Prefoldin subunit 1 from Pichia is part of a chaperone that helps newly made proteins fold. The site considered here, for a nanobody binder, spans two helices and the neighbouring strands, mixing acidic side chains with hydrophobic patches.

Target sequence: MSDVKQMVMEMQVQLSKHREELQRTLNTIENVSRNNSLIEKSMKDIKNSNEKFVWESVGRAFVKIPITEYEIEMKSKIRDNIESMNNLNKKKHYLETSIKNTMDSLKKVIGTQ

Starting nanobody: QVQLVESGGALVQPGGSLRLSCAASGFTYKVYWSRWYRQAPGKEREWVAGIAHRDGTTKYEDSVKGRFTISRDDARNTVYLQMNSLKPEDTAVYYCAKLVLTGIAEWYTYWGQGTQVTVSS

Co-folded model of the target and the binder:
Amino acid sequence: MSDVKQMVMEMQVQLSKHREELQRTLNTIENVSRNNSLIEKSMKDIKNSNEKFVWESVGRAFVKIPITEYEIEMKSKIRDNIESMNNLNKKKHYLETSIKNTMDSLKKVIGTQ
Amino acid sequence: QVQLVESGGALVQPGGSLRLSCAASGFTYKVYWSRWYRQAPGKEREWVAGIAHRDGTTKYEDSVKGRFTISRDDARNTVYLQMNSLKPEDTAVYYCAKLVLTGIAEWYTYWGQGTQVTVSS
């Protein structure tokens, strides 16, 4: 197998692998964003009620907990989700750049054949 | 293997004290909070006390404030509930629970088996 043919094949495999990982990263970003939107909506609905307590699903049980404690927990989850989103966006940008660079390199190699 | 094991439940007289322990083993995950819940016969399980692991903030249900204290010993991977001035109304099975982060936006709650506290003459 020529060195050029092997190089092209390796670039194509890398491109396919990075595109799959990018899709998984995008799906995870969407899921984290949806989770935060659901948490924000839940807190808004509770704030519009006159209730002082909520029934929280904790594992396999529903337990009664003060709204103030529930809000502290939910804000902590949102904070961690934002941190995860920042890391996922960095990974997204890395993969986008890597895909672009591999495509540009592949075009150059094919163009000299 | 992840386990939570409660201990320290006993029969005590009104005004007495107990210290419950929740020993954790096999935990490799970030713990968000540890909480104690209780369930009296014929009643729903209710929150009693919690400790947030990020900053150590403790919170208590109104009927136990000033009588119960939640604390942590990280060296032993154990959470405690010190119960003072016990009343018959405190009679319940006490459960330990921990909320952990197992993946990106994936939270899971572990429960112990419970320990019986009985406050009676």

Every structure, gain, loss and tie described here was computed, not measured. Residues are numbered sequentially along each chain, without an antibody numbering scheme. Each design was made from and compared with the current lead, initially the starting nanobody.

The first design changed Tyr32 to Asn in CDR1 and was predicted to destabilize the complex. Tyrosine had rested against the target's Asp80 and hydrogen-bonded to it, whereas the variant could not be placed reliably. Asparagine may offer too little nonpolar surface here.

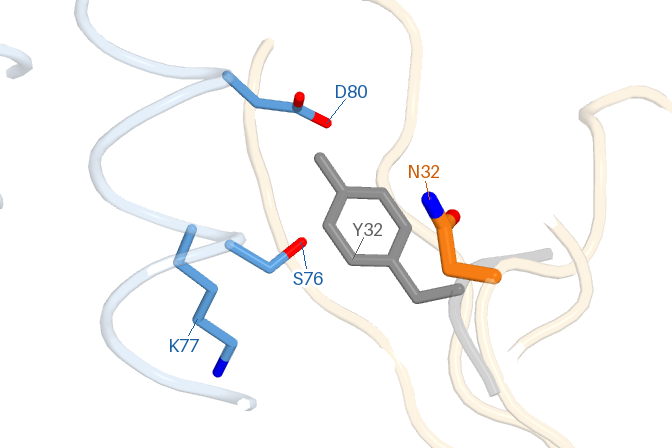
Tyr32 to Asn overlaid on the earlier pose, with the old side chain gray, the new one orange and target Ser76, Lys77 and Asp80 blue. These views use one predicted model apiece and draw its polar contacts as dashes; some don't hold up in repeat predictions, and the text doesn't count them.

Changing Ala105 to Trp in CDR3 was inferior by the score. Alanine had only grazed target Val32 and Asn81, and no dependable binding mode emerged with tryptophan, perhaps because its ring lacked room.

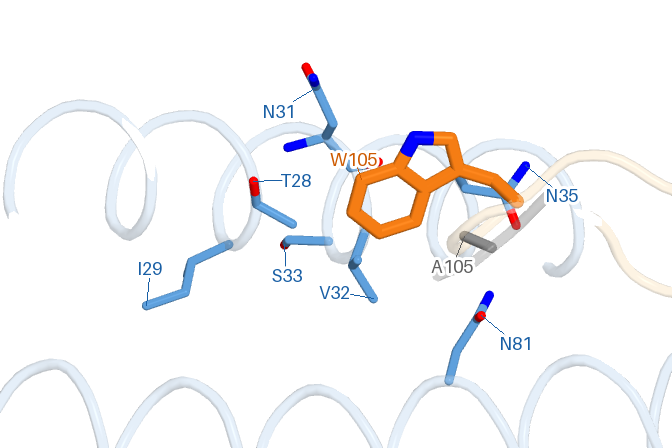
Ala105 to Trp overlaid on the earlier pose, near target Val32, Asn35 and Asn81.

Tyr32 to Leu, paired with Thr109 to Ser in CDR3, was predicted to stabilize the complex, and both were kept. Leucine gave up the hydrogen bond and lightly brushed target Ser76, Lys77 and Asp80, while serine preserved threonine's contact with target Val58. Elsewhere, binder Arg54 gained a salt bridge to target Glu83 and binder Ala105 met target Asn35, although framework Trp47 lost its backbone hydrogen bond to target Lys64. This design alone could not apportion the credit.

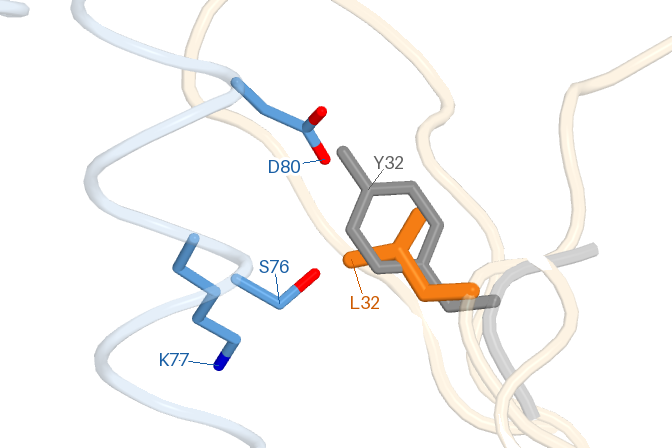
Tyr32 to Leu beside target Ser76, Lys77 and Asp80.

Next, Trp33 to Leu in CDR1 was superior by the score and became the current lead. Leucine still lay against target Glu73, without tryptophan's hydrogen bond. The binder's Arg35 and Leu99 settled against target Glu69 and Lys77 respectively, and its Asp55 paired with target Arg79, while its Arg54 lost a salt bridge to target Asp80. A smaller side chain may have let the neighbours fit more closely.

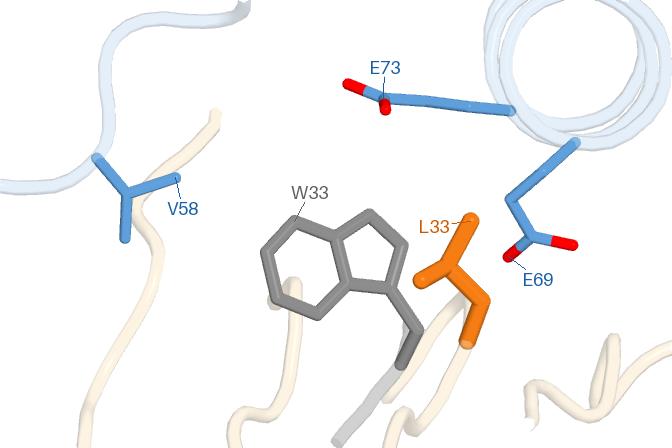
Trp33 to Leu with target Val58, Glu69 and Glu73.

In CDR3, Leu101 to Asp was predicted to destabilize the complex greatly. Leucine had leaned on target Asp80, and the variant's placement was uncertain. Repulsion between two neighbouring carboxylates is a plausible cause.

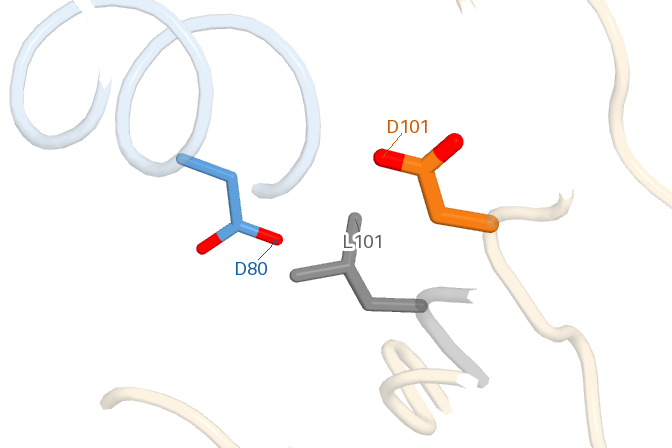
Leu101 to Asp beside target Asp80.

Shortening CDR3's Ile104 to Val made little difference to the score, so isoleucine stayed. Valine kept the contact with target Thr28 but no longer reached target Leu88, suggesting that this extra reach mattered little.

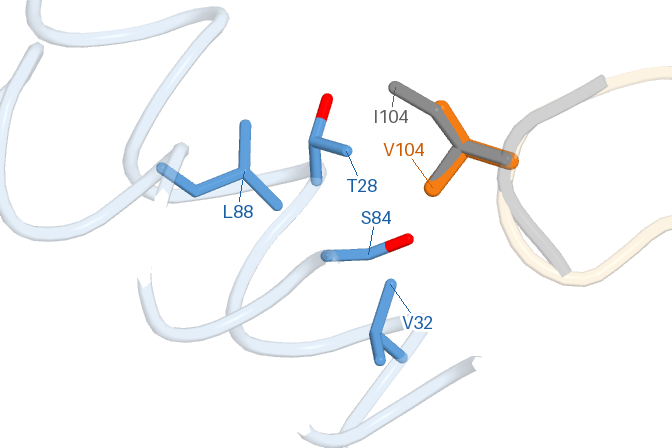
Ile104 to Val among target Thr28, Val32, Ser84 and Leu88.

The design changing Leu33 to Ala was far inferior by the score. Alanine lost leucine's hold on target Glu73 and found no lasting replacement, while binder Leu32 shifted from target Ser76 toward Asp80. Since leucine also beat tryptophan, this position seemed to prefer an intermediate size.

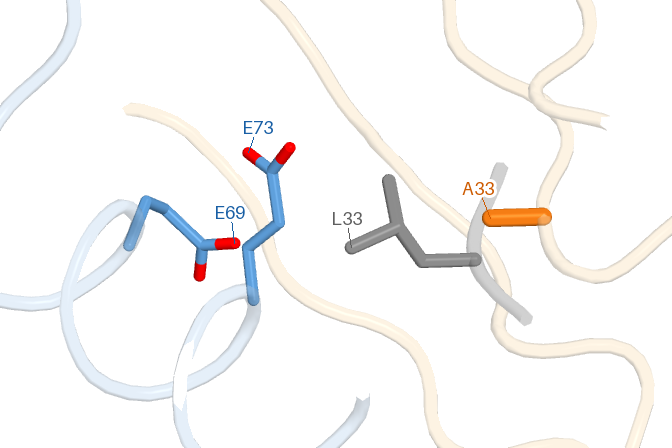
Leu33 to Ala near target Glu69 and Glu73.

With Glu106 to Asp in CDR3, predicted stability was essentially unchanged, and the current lead stood. Neither acid engaged the target consistently, so there was probably little to gain or lose.

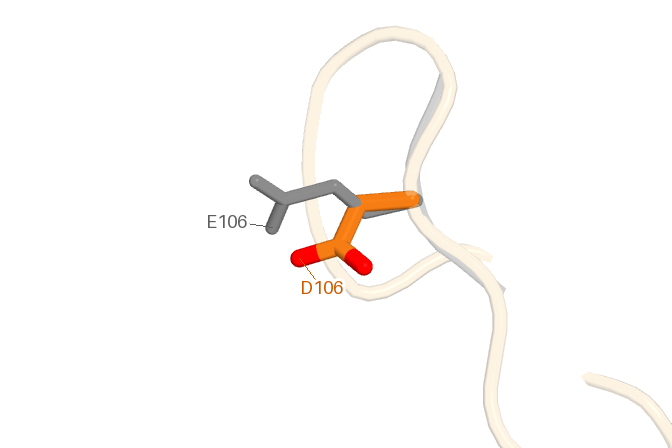
Glu106 to Asp, with no target residue near enough to draw.

Ala105 to Ser scored about level and was not carried forward. Alanine's contact with target Asn35 gave way to a hydrogen bond with target Asn81, and binder Asp55 lost its bridge to target Arg79. Either small residue apparently fitted where tryptophan had not.

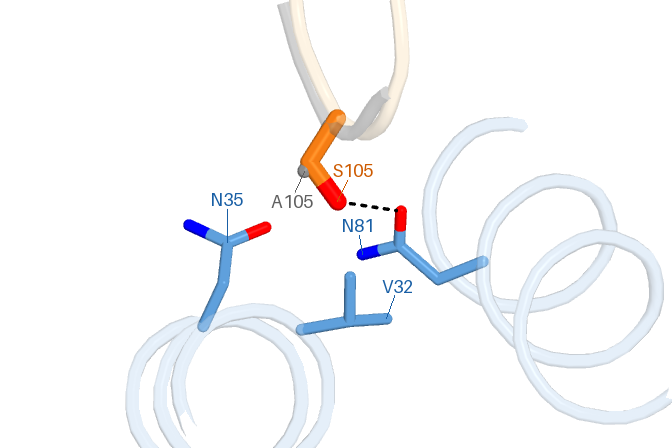
Ala105 to Ser with target Val32, Asn35 and Asn81.

Reverting Leu32 to Tyr was predicted to destabilize the complex severely. Leucine had nestled against target Ser76 and Lys77, but tyrosine left no trustworthy arrangement to inspect. This isolated leucine's value in the current lead, whose fit may no longer have accommodated the larger ring.

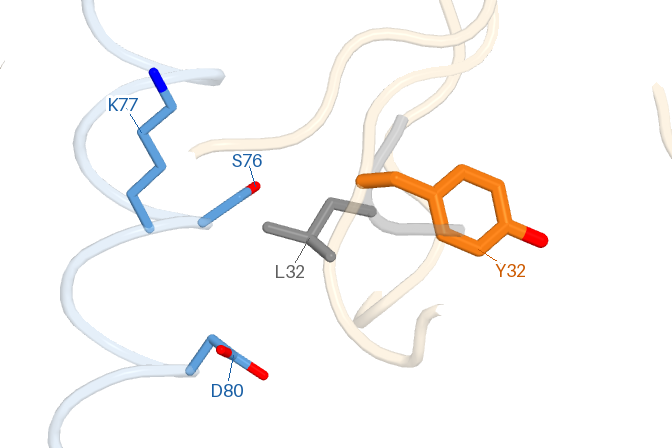
Leu32 to Tyr overlaid on the earlier pose, beside target Ser76, Lys77 and Asp80.

Together, Lys30 to His in CDR1 and Ala52 to Asn in CDR2 were inferior by the score. Histidine, shorter and mostly uncharged, lost lysine's salt bridges to target Asp80 and Glu83. Asparagine, like alanine, only skimmed target Ile72 and Ser76. The framework gained contacts with target Trp55 and Ile65, while binder Asp55 parted from target Arg79. Either change could have been responsible.

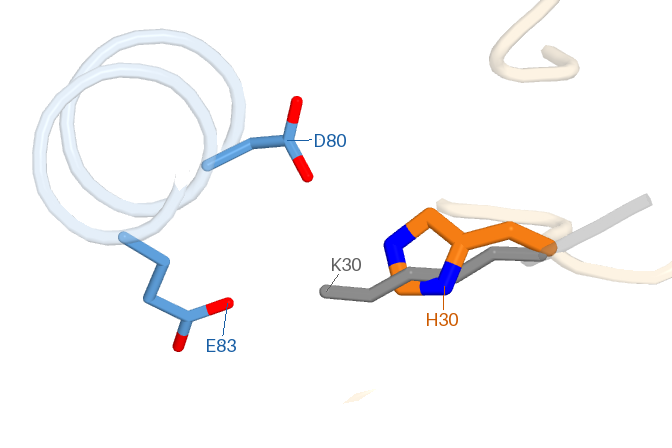
Lys30 to His near target Asp80 and Glu83.

Combining Leu32 to Ile with Ile104 to Lys was far inferior by the score. Leu32 had touched target Ser76 and Lys77, and Ile104 target Thr28 and Leu88, but the variant had no convincing position on the target. Branching near the backbone at 32, a charge beside a hydrophobic patch at 104, or both might explain it.

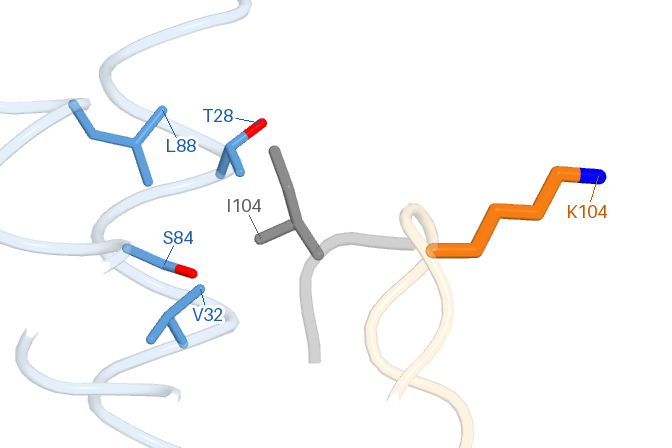
Ile104 to Lys overlaid on the earlier pose, among target Thr28, Val32, Ser84 and Leu88.

Lys30 to His with Ile104 to Val left predicted stability about the same, and neither was adopted. Lysine's salt bridges and isoleucine's contact with target Leu88 disappeared, as did contacts made by binder Leu99 and Leu101. Perhaps in compensation, binder Leu32 and Trp107 engaged target Asp80. Histidine's acceptability here cast suspicion on the earlier Ala52 to Asn, though that was never tested alone.

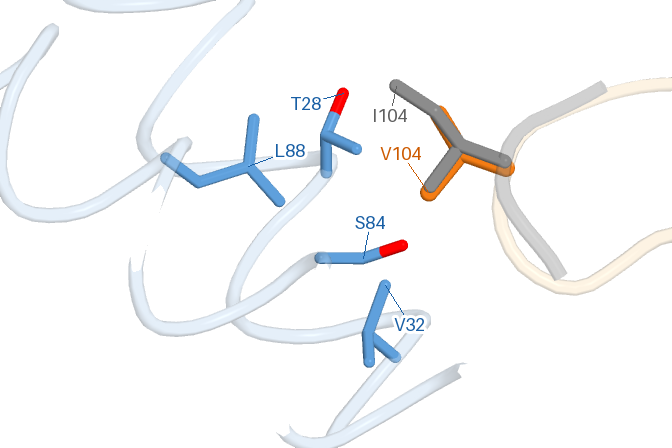
Ile104 to Val with target Thr28, Val32, Ser84 and Leu88.

Arg35 to His in CDR1, alongside Ser109 to Arg, was predicted to destabilize the complex sharply. Arg35 had formed salt bridges with target Glu56, Glu69 and Glu73, whereas histidine touched and hydrogen-bonded to Glu69 alone. The new Arg109 traded serine's contact with target Val58 for bridges to target Glu56 and Glu73, and binder Leu32, Trp47 and Ile104 each lost some packing. Supplying the charge from another position was apparently no substitute for the original arrangement.

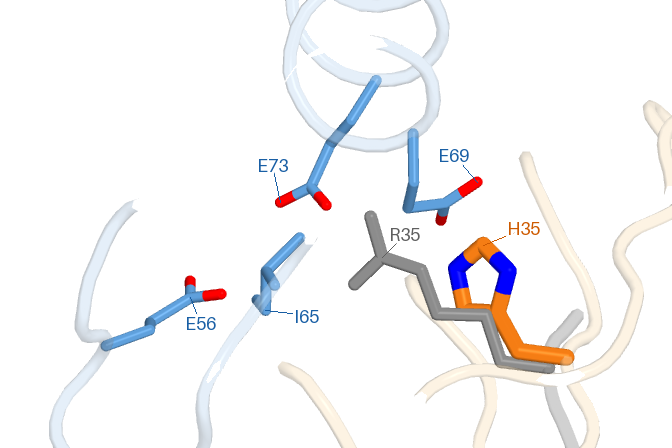
Arg35 to His facing target Glu56, Ile65, Glu69 and Glu73.

A design joining Leu33 to Asn with CDR3's Trp107 to Leu was far inferior by the score. Leu33 had covered target Glu73, and Trp107 had stretched across target Asn35, Lys77 and Asn81. The variant's contacts could not be assigned with confidence, but losing nonpolar surface at either position could have hurt.

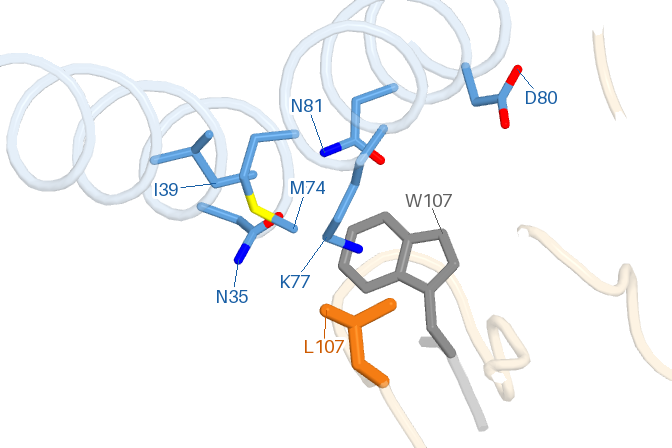
Trp107 to Leu amid target Asn35, Ile39, Lys77, Asp80 and Asn81.

Trimming Leu101 to Ala was predicted to stabilize the complex, making this design the current lead. Alanine scarcely reached target Asp80, which instead gained packing from binder Leu32 and a hydrogen bond from binder Trp107. Binder Asp55 lost its bridge to target Arg79. Alanine may have made room for its neighbours without bringing aspartate's negative charge.

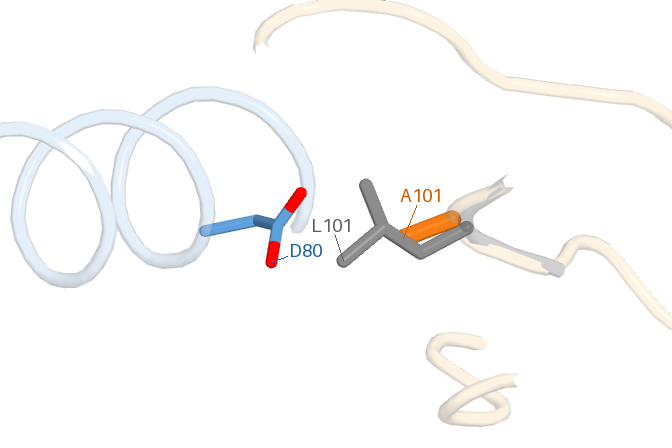
Leu101 to Ala beside target Asp80.

Reversing a CDR2 charge, Arg54 to Asp, was roughly neutral by the score and was not retained. Arginine had lain against the similarly charged target Arg79, whereas the new aspartate and binder Asp55 both formed salt bridges with it. The contacts do not explain why this brought no benefit.

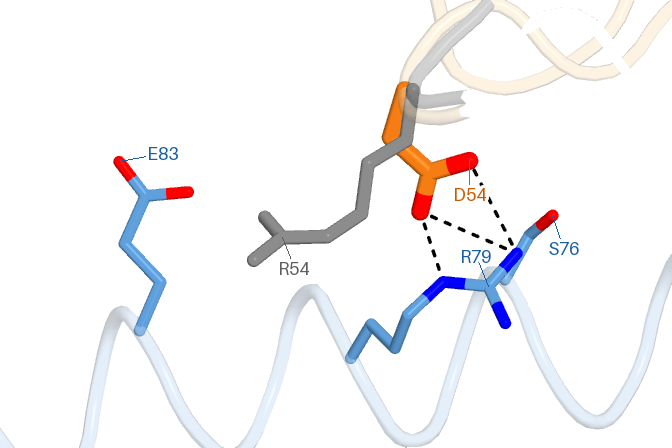
Arg54 to Asp near target Ser76, Arg79 and Glu83.

The best design overall carried Tyr32 to Leu, Trp33 to Leu, Leu101 to Ala and Thr109 to Ser. It was far superior to the start by the score, with a confidently predicted interface.

Final nanobody: QVQLVESGGALVQPGGSLRLSCAASGFTYKVLLSRWYRQAPGKEREWVAGIAHRDGTTKYEDSVKGRFTISRDDARNTVYLQMNSLKPEDTAVYYCAKLVATGIAEWYSYWGQGTQVTVSS

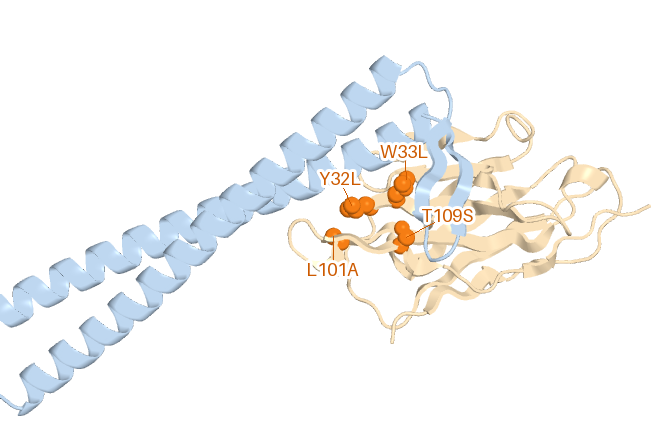
The final complex, with the target pale blue, the binder pale orange and side chains differing from the start as orange spheres.

For this target, the predictions favor leucines at binder positions 32 and 33, against the target helix from Glu73 to Asp80, and an arginine at 35 facing the target's glutamate cluster. In CDR3 they favor alanine at 101, a small residue at 105 and isoleucine or valine at 104. Binder Trp107 spans both helices, although it, like Arg35, was only changed as part of a pair. Framework Tyr37, Arg45, Trp47 and Trp111 complete the interface over the target's hydrophobic strand residues.

The predictions argue against asparagine or tyrosine at binder position 32, alanine or tryptophan at 33, an acid at 101 and bulk at 105. Overall, they favor side chains sized to fit the surface over simply adding hydrogen bonds or salt bridges.